Biochemist: The target is a bacterial glutaredoxin, and the site is a patch of its C-terminal helices and neighbouring loops.

The target sequence is: MDVKEETSAAKKLGAEKARELIKSASRIVVMKGKKVTTFDRKQDKPSEDEMLAAMLGTTGNLRAPTVVRGKTVLVGFNAEIYEEFLG

The starting nanobody, numbered sequentially along its chain, is: QVQLVESGGALVQPGGSLRLSCAASGFTDSNGLTSWYRQAPGKEREWVAAIYKKRNFISYEDSVKGRFTISRDDARNTVYLQMNSLKPEDTAVYYCARYNRVGGIRREYWGQGTQVTVSS

Structure prediction before any mutation:
């Protein structure tokens, strides 16, 4: 199963891309520094607004990196999480 | 004895280029995830780029995309960061870090850093 990195080229496209990922993902993991927040859409039923606020930067762009594998989306970077996720 | 050694930091004018190296020794597993981070004076350390042999993963922080290129030379167990079109904002100490698994235990190793200064 391939890993795909997602990016947005403009502020308006960041929220649109994030909404597409929200629709297709069962789990979204957001990493900011050492803080890791997991949205499990089937069990937690997080709102779209909560997920967008975590996934987008202050400029409205999808935070880098954003990586998709299967039904899981990673937003941001954490070496421990990525080593486990990719390995 | 495991070691990471960064090199290649220098003083360079805006618009210039540098190539940083992260040479690894003492690792028995060549499959570690290697990242570059940087820390400017008065700021928190920030992630710059990562490379991982598994799934051919390469990724960059937005502000360096198109200017920086991360690569590896497995024969020399070395990871590079080619930095082009350097800006004063790129001034920082650059660190490499390598995250390996050994017997199911994950461990992160860090170099001591190399100074990059972009100034007239």
């Amino acid at each position: 199963m391939d890993v795909k990195e997602e990016t947005s080229a403009a502020k308006k496209l960041g929220a649109e891309k994030a909404r597409e990922l929200i629709k297709s993902a069962s789990r979204i993991v957001v990493m900011k520094g050492k803080k890791v927040t997991t949205f499990d859409r089937k069990q937690d039923k997080p709102s779209e607004d909560e997920m967008l606020a975590a996934m987008l930067g202050t400029t409205g762009n999808l935070r880098a990196p954003t990586v998709v594998r299967g039904k899981t989306v990673l937003v941001g970077f954490n070496a421990e999480i990525y080593e486990e996720f990719l390995g | 004895q495991v070691q990471l050694v960064e090199s290649g930091g220098a003083l360079v004018q805006p618009g210039g280029s540098l190539r940083l190296s992260c040479a690894a020794s003492g690792f028995t597993d060549s499959n570690g995830l290697t990242s570059w981070y940087r820390q400017a004076p008065g700021k928190e350390r920030e992630w710059v780029a990562a490379i991982y042999k598994k799934r051919n993963f390469i990724s960059y922080e937005d502000s360096v995309k198109g200017r920086f290129t991360i690569s590896r030379d497995d024969a020399r167990n070395t990871v590079y960061l080619q930095m082009n079109s350097l800006k004063p904002e790129d001034t920082a100490v650059y660190y490499c870090a390598r995250y390996n698994r050994v017997g199911g235990i994950r461990r992160e190793y860090w170099g001591q850093g190399t100074q990059v200064t972009v100034s007239s």

How do they meet?

Structural biologist: Every structure and change in binding here is a computed prediction, not a measurement. The nanobody's CDR1, CDR2 and framework cover the target's Pro65, Phe77, Tyr82 and Leu86, while CDR3 faces its acidic Glu80, Glu83 and Glu84. Each nanobody mutant is compared with the template, the best design so far.

Biochemist: What does phenylalanine in place of Tyr52, in CDR2, do?

Structural biologist: The mutant is predicted to bind about as tightly, so the template stays. The ring still rests against the target's Glu83 and Leu86 and adds Gly87, suggesting that the hydroxyl contributes little.

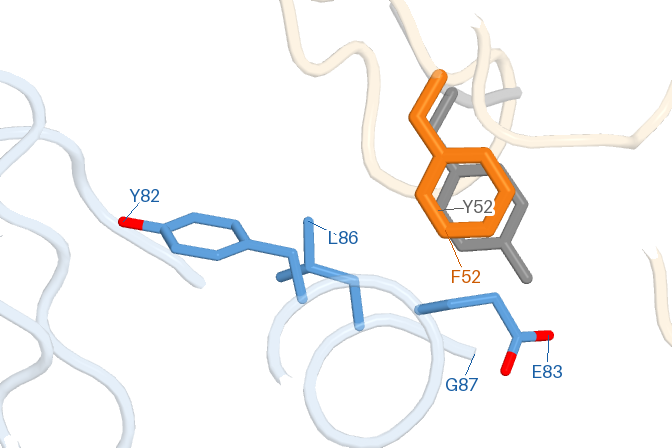
Phenylalanine (orange) in place of Tyr52 (gray), with target Tyr82, Glu83, Leu86 and Gly87 (blue). Only one of the repeated predictions is pictured each time, with dashes for its possible hydrogen bonds; the text counts only contacts that most of the models share.

Biochemist: And tryptophan in place of Phe57, in the same loop?

Structural biologist: Predicted binding is essentially unchanged, and Phe57 stays. Tryptophan keeps the target's Tyr82 and Leu86, reaches Pro65 and Phe77, and hydrogen bonds to Glu5, while binder Tyr52 loses target Glu83. Broader contact need not mean a better interface.

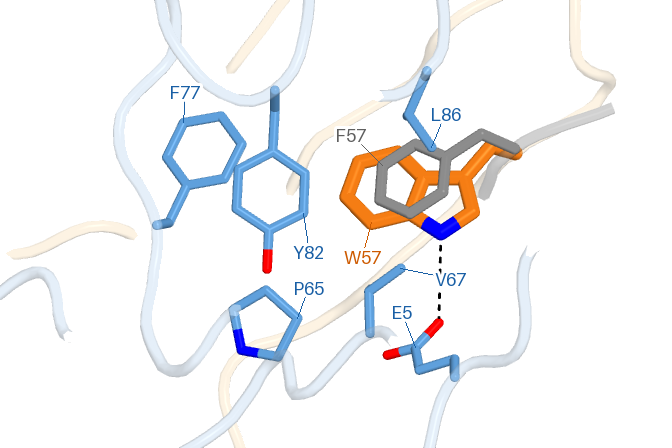
Tryptophan in place of Phe57, with target Glu5, Pro65, Phe77, Tyr82 and Leu86.

Biochemist: What about tyrosine in place of Lys54?

Structural biologist: That mutant is predicted to bind more weakly. This CDR2 lysine only grazes the target's Leu86 and Gly87, and tyrosine just brushes Leu86. Contacts elsewhere shift a little, but none clearly explains the loss.

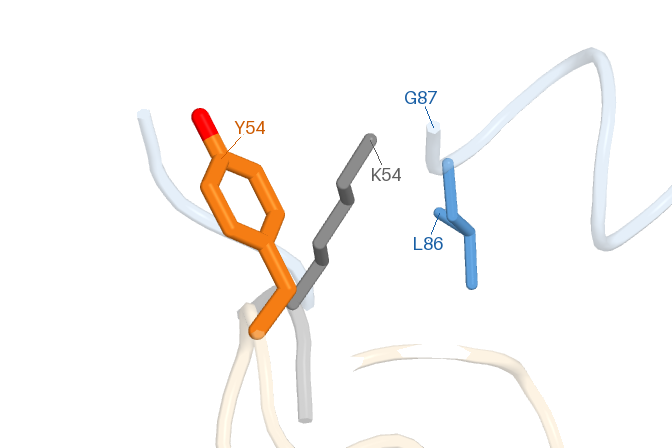
Tyrosine in place of Lys54, with target Leu86 and Gly87.

Biochemist: Suppose we combine glycine in place of Ser35, methionine in place of Tyr99, glutamate in place of Arg101 and glutamine in place of Arg106.

Structural biologist: Weaker binding is predicted, with no reliable placement on the target. In the template, Ser35 touches target Phe77, Tyr99 lies against target Glu80 and Glu83, and both CDR3 arginines form salt bridges with that acidic helix. Removing them and adding an acid plausibly hurts, though no substitution is isolated.

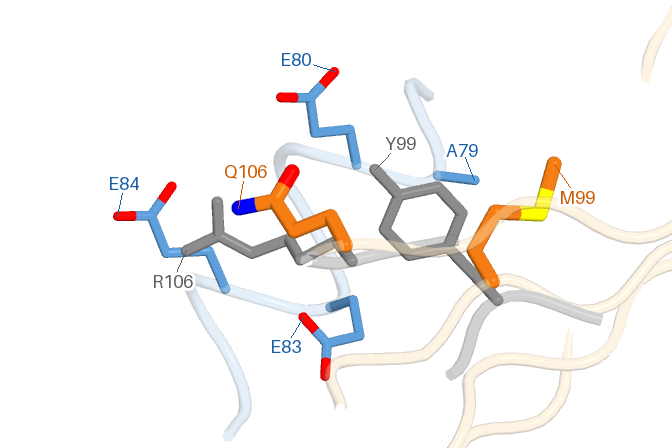
Methionine in place of Tyr99 and glutamine in place of Arg106, laid onto the template's pose, with target Glu80, Glu83 and Glu84.

Biochemist: How does lysine in place of Tyr99 fare alone?

Structural biologist: It is predicted to bind far more weakly. Tyrosine lies along the target's Glu80 and Glu83, whereas the mutant has no dependable pose to inspect. A positive charge near those acids is apparently not enough to replace the ring's packing.

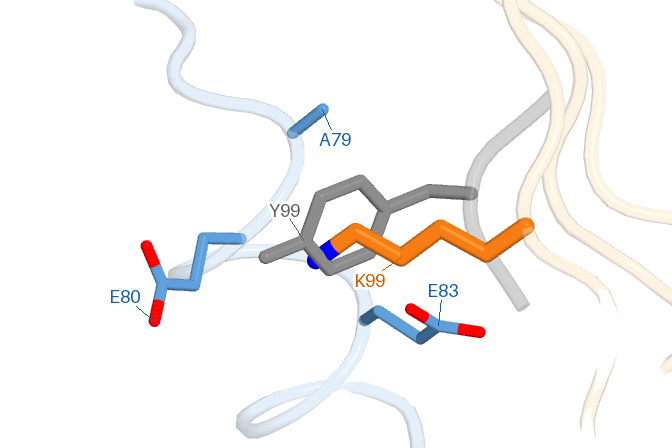
Lysine in place of Tyr99, with target Ala79, Glu80 and Glu83.

Biochemist: And leucine in place of Phe57?

Structural biologist: Predicted binding is about level, so the template is unchanged. Leucine keeps the target's Tyr82 and trades Leu86 for Val67. This hydrophobic patch seems not to require an aromatic partner.

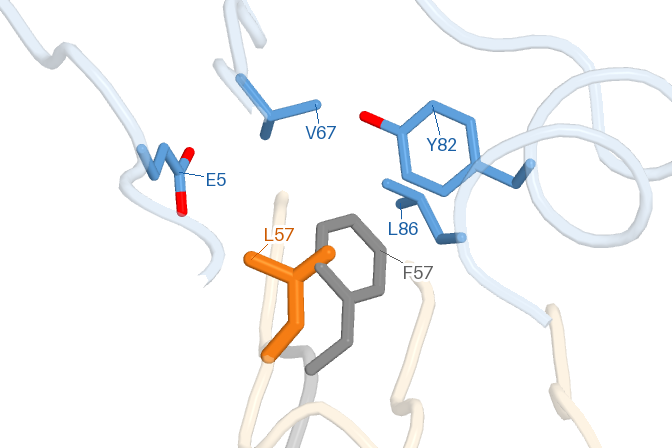
Leucine in place of Phe57, with target Val67, Tyr82 and Leu86.

Biochemist: What about arginine in place of Phe57?

Structural biologist: This mutant is predicted to bind much more weakly, and its position on the target is uncertain. Phenylalanine, tryptophan and leucine all offer nonpolar surface to the target's Tyr82 and its neighbours. Burying a charge there is probably costly.

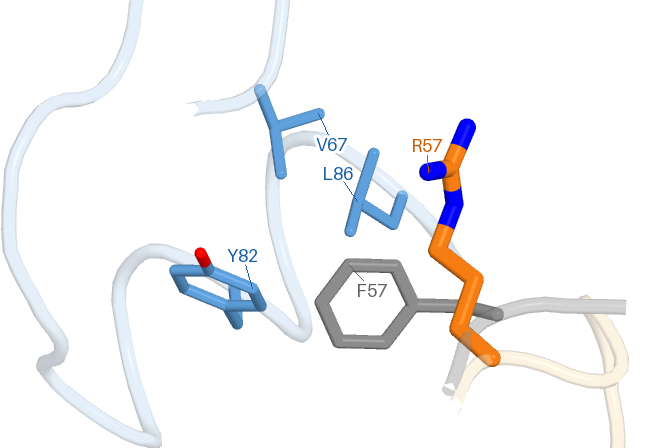
Arginine in place of Phe57, with target Val67, Tyr82 and Leu86.

Biochemist: What happens with tryptophan in place of Tyr52?

Structural biologist: It is predicted to bind more tightly and becomes the template. The indole keeps the target's Glu83 and Leu86 and extends to Tyr82 and Gly87, probably covering the helix end more fully. Its neighbours adjust: binder Leu33 leaves target Tyr82 and Glu83 for Ala79, and binder Phe57 leaves target Leu86 for Pro65.

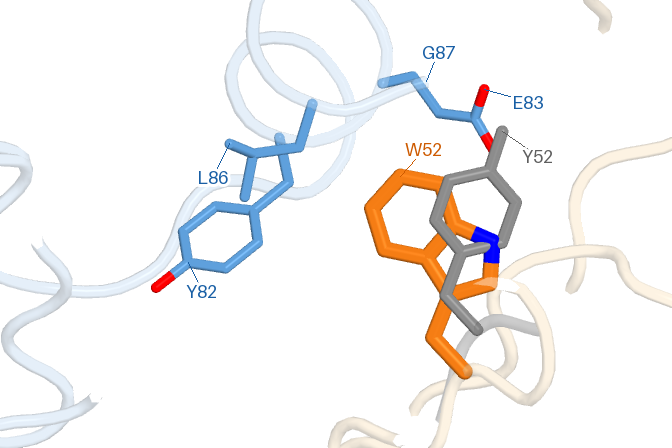
Tryptophan in place of Tyr52, with target Tyr82, Glu83, Leu86 and Gly87.

Biochemist: Now take aspartate in place of both Leu33 and Ser35, proline in place of Arg55 and lysine in place of Ile58.

Structural biologist: Far weaker binding is predicted, without a trustworthy pose. The template's Leu33 and Ser35, in CDR1, touch target Phe77, an unlikely partner for carboxylates. Proline also cannot supply Arg55's hydrogen bond to the backbone of target Leu86, while Ile58 hardly meets the target. The blame cannot be apportioned.

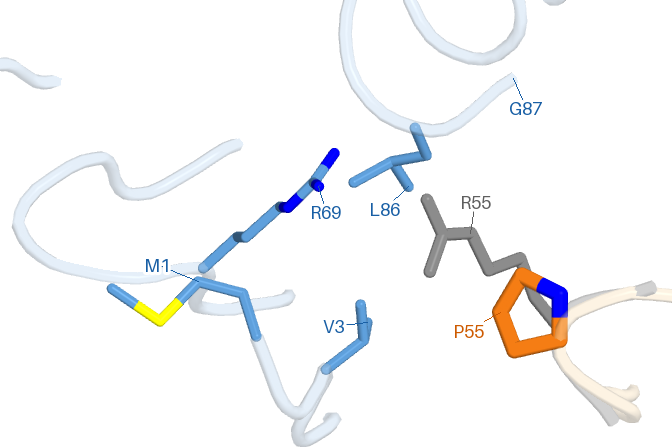
Proline in place of Arg55, laid onto the template's pose, with target Val3, Arg69, Leu86 and Gly87.

Biochemist: And arginine in place of Ser59, in CDR2?

Structural biologist: The mutant is predicted to bind more weakly. Both side chains touch the target's Pro65, but arginine loses serine's hydrogen bond to target Glu5 and forms no salt bridge in return. A short polar group seems to fit better.

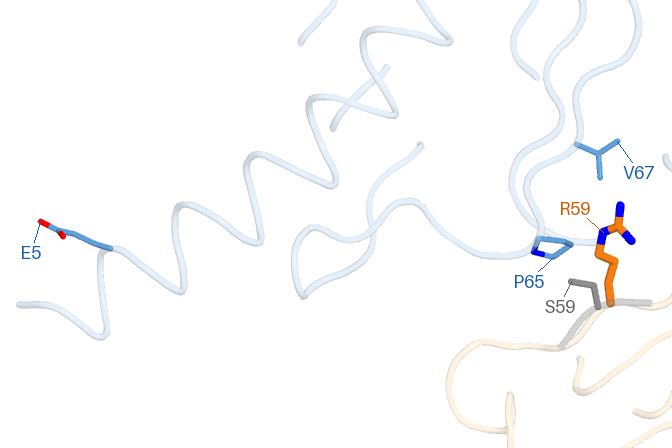
Arginine in place of Ser59, with target Glu5, Pro65 and Val67.

Biochemist: What does phenylalanine in place of Leu33 do?

Structural biologist: It weakens predicted binding. The ring keeps the target's Phe77 and Ala79 and adds Tyr82 and Glu83, but binder Ser35, Trp52 and Ser59 lose target Phe77, Tyr82 and Pro65, respectively. The extra bulk may displace its neighbours.

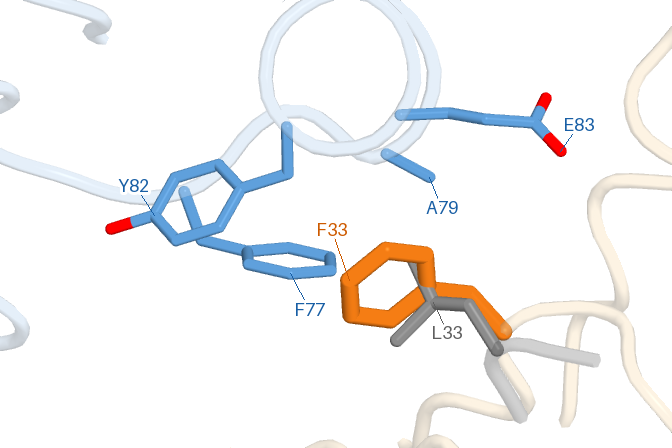
Phenylalanine in place of Leu33, with target Phe77, Ala79, Tyr82 and Glu83.

Biochemist: Consider phenylalanine in place of both Leu33 and Tyr99, glutamine in place of Phe57 and histidine in place of Arg106.

Structural biologist: That combination is predicted to bind far more weakly, and no convincing complex emerges. It alters Phe57's nonpolar packing, Tyr99's hydrogen bond to the backbone of target Glu80, and Arg106's salt bridge to target Glu83. Phenylalanine at 33 is unfavorable alone, but the others' shares are unknown.

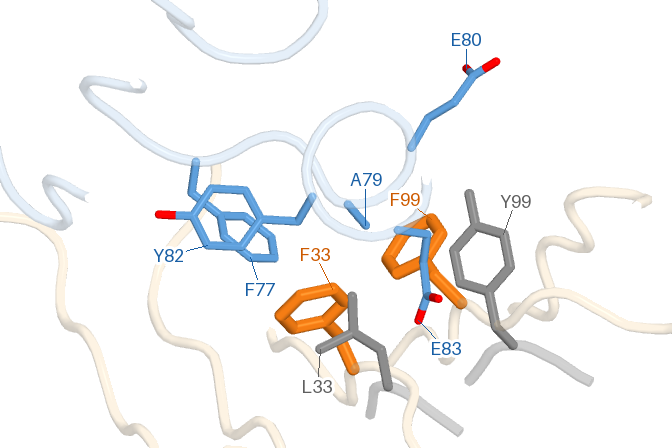
Phenylalanine in place of Leu33 and Tyr99, with target Phe77, Ala79, Glu80, Tyr82 and Glu83.

Biochemist: What about aspartate in place of both Ser30 and Asn56, leucine in place of Trp52 and tyrosine in place of Phe57?

Structural biologist: Predicted binding drops sharply, leaving the pose unresolved. The template's Ser30 and Asn56 make no lasting contact, whereas its Trp52 and Phe57 both meet target Tyr82. Disturbing that packing could be responsible, as could adding acids near an acidic site.

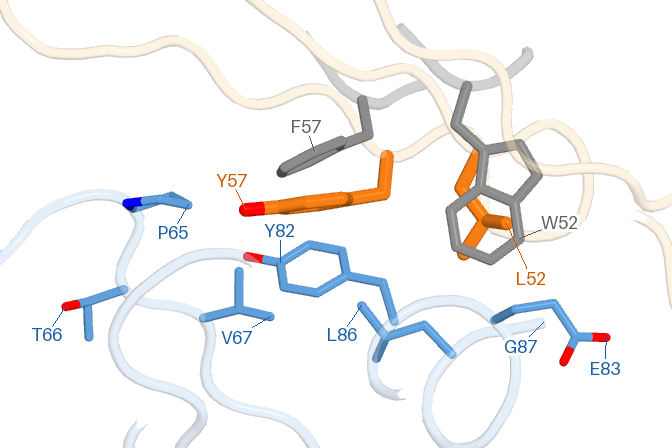
Tyrosine in place of Phe57 and leucine in place of Trp52, with target Pro65, Val67, Tyr82 and Leu86.

Biochemist: And threonine in place of Ser35, glutamate in place of Arg55, proline in place of Ile58 and phenylalanine in place of Tyr99?

Structural biologist: This mutant is predicted to bind much more weakly and cannot be placed with confidence. It lacks the groups with which Arg55 and Tyr99 hydrogen bond to the target's backbone, and proline may distort CDR2. Any of the substitutions could contribute.

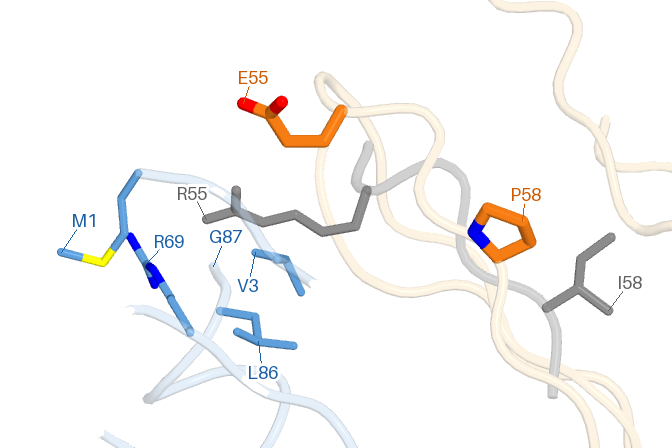
Glutamate in place of Arg55 and proline in place of Ile58, with target Val3, Arg69, Leu86 and Gly87.

Biochemist: How does alanine in place of Trp52 fare?

Structural biologist: It is predicted to bind more weakly. Where the indole spans the target's Tyr82, Glu83, Leu86 and Gly87, alanine scarcely reaches Leu86. Binder Leu33 regains target Tyr82 and Glu83, apparently without making up for the missing ring.

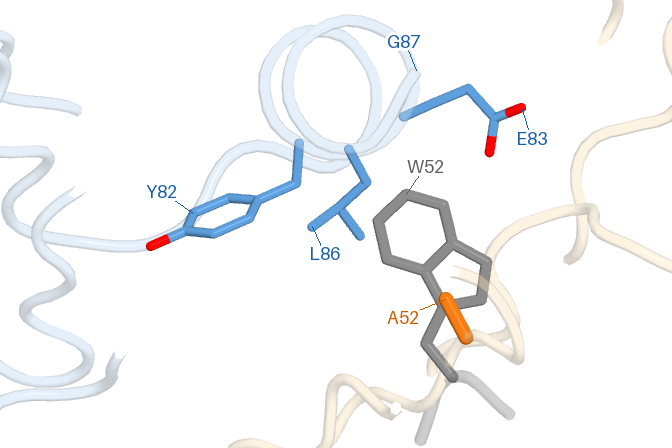
Alanine in place of Trp52, with target Tyr82, Glu83, Leu86 and Gly87.

Biochemist: And glycine in place of Arg55?

Structural biologist: The prediction is far weaker binding, with no settled pose. Arginine sits near the target's like-charged Arg69, yet hydrogen bonds to the backbone of target Leu86. Glycine removes that side chain and may also loosen CDR2.

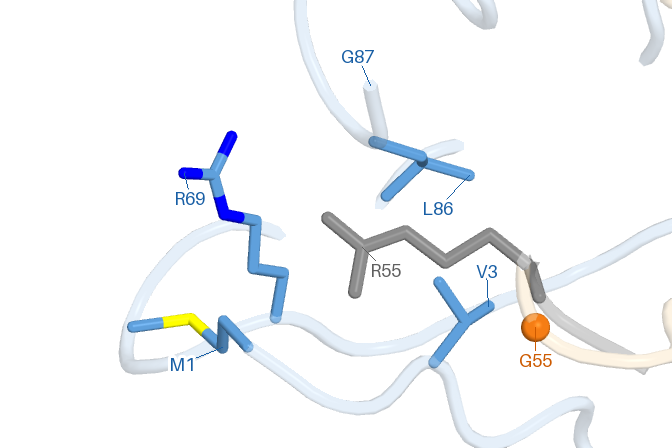
Glycine in place of Arg55, with target Val3, Arg69, Leu86 and Gly87.

Biochemist: Take glycine in place of Trp52, isoleucine in place of Arg55, arginine in place of Tyr99 and methionine in place of Glu108.

Structural biologist: The mutant is predicted to bind far more weakly, and its contacts cannot be read reliably. Losing both Trp52 and Arg55 probably releases the target's C-terminal end, since replacing either alone with a small residue hurts. That leaves the effect of the CDR3 substitutions unknown.

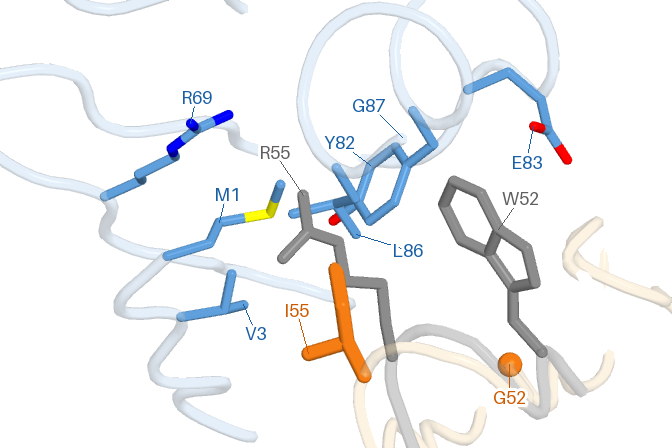
Isoleucine in place of Arg55 and glycine in place of Trp52, with target Tyr82, Glu83, Leu86 and Gly87.

Biochemist: What about arginine in place of Tyr99, aspartate in place of Asn100, valine in place of Ile105 and glutamine in place of Glu108?

Structural biologist: This mutant is predicted to bind more tightly, and all four CDR3 substitutions enter the template. Arg99 gives up tyrosine's hydrogen bond to the backbone of target Glu80, but lies along the target's Ala79, Glu80 and Glu83 and forms a salt bridge with Glu83. Binder positions 100 and 105 make no stable contact before or after, and 108 only skims target Ala79. Arginine's flat guanidinium may pack where lysine cannot, but the accompanying substitutions could also shape the loop, so the credit belongs to the set.

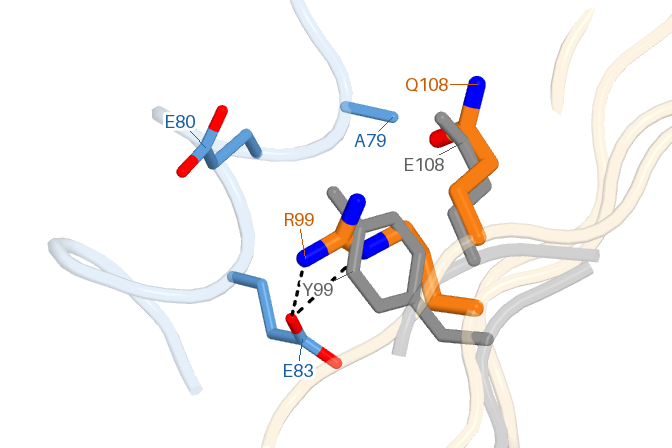
Arginine in place of Tyr99 and glutamine in place of Glu108, with target Ala79, Glu80 and Glu83.

Biochemist: And glutamine in place of Arg55?

Structural biologist: Binding is predicted to weaken, so arginine stays. In this template, Arg55 rests on target Val3, pairs with it backbone to backbone, and hydrogen bonds to the backbone of target Leu86 and Gly87. Glutamine only brushes the target, and binder Asn56 loses target Asp2. Arginine's reach and charge may help it engage both ends of the target chain.

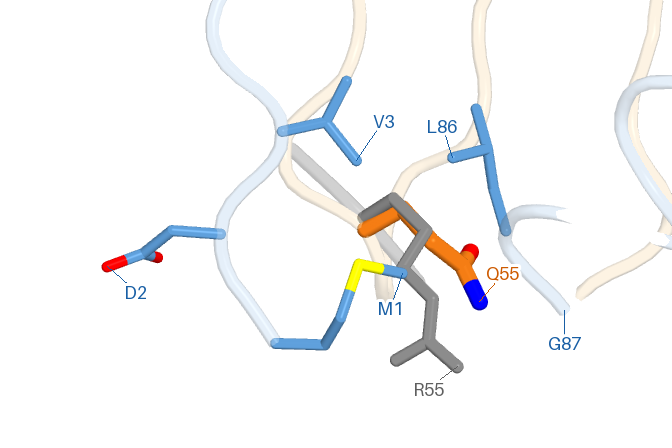
Glutamine in place of Arg55, with target Met1, Asp2, Val3, Leu86 and Gly87.

Biochemist: Which design is best overall?

Structural biologist: The one carrying Trp52, Arg99, Asp100, Val105 and Gln108. It is predicted to bind far more tightly than the starting nanobody, with a confidently modelled interface.

Its sequence is: QVQLVESGGALVQPGGSLRLSCAASGFTDSNGLTSWYRQAPGKEREWVAAIWKKRNFISYEDSVKGRFTISRDDARNTVYLQMNSLKPEDTAVYYCARRDRVGGVRRQYWGQGTQVTVSS

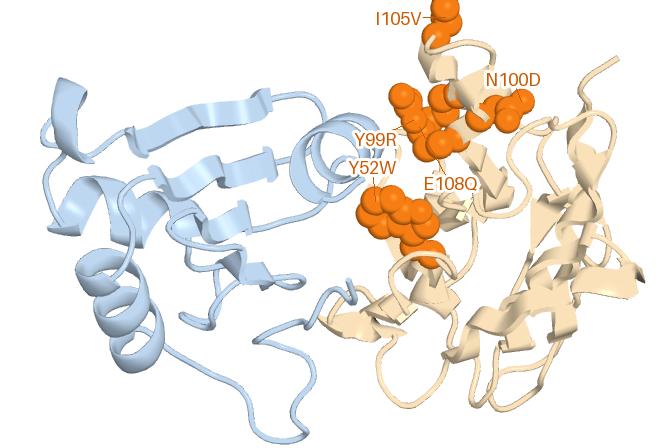
The whole final complex, with the target pale blue, the binder pale orange and side chains that differ from the start as orange spheres.

Biochemist: So what does this target want from a binder?

Structural biologist: The predictions favor a nonpolar centre with well-placed polar groups around it. On the binder, that means tryptophan at 52 over the target's Tyr82, Leu86 and Gly87, and a hydrophobic residue at 57. Binder Leu33, Trp47 and Ala50 cover target Phe77, though the latter two are never varied. At the rim, the predictions favor Arg55 holding the target's chain ends, a small hydrogen-bonding Ser59 beside target Glu5, and Arg99, with its accompanying CDR3 substitutions, against target Glu83.

They disfavor arginine at binder position 57 or 59, a bulky ring at 33 or 54, lysine alone at 99, and cutting back the side chain at 52 or 55. Neither extra contacts nor an opposite charge is enough to improve predicted binding: the side chain apparently also has to fit.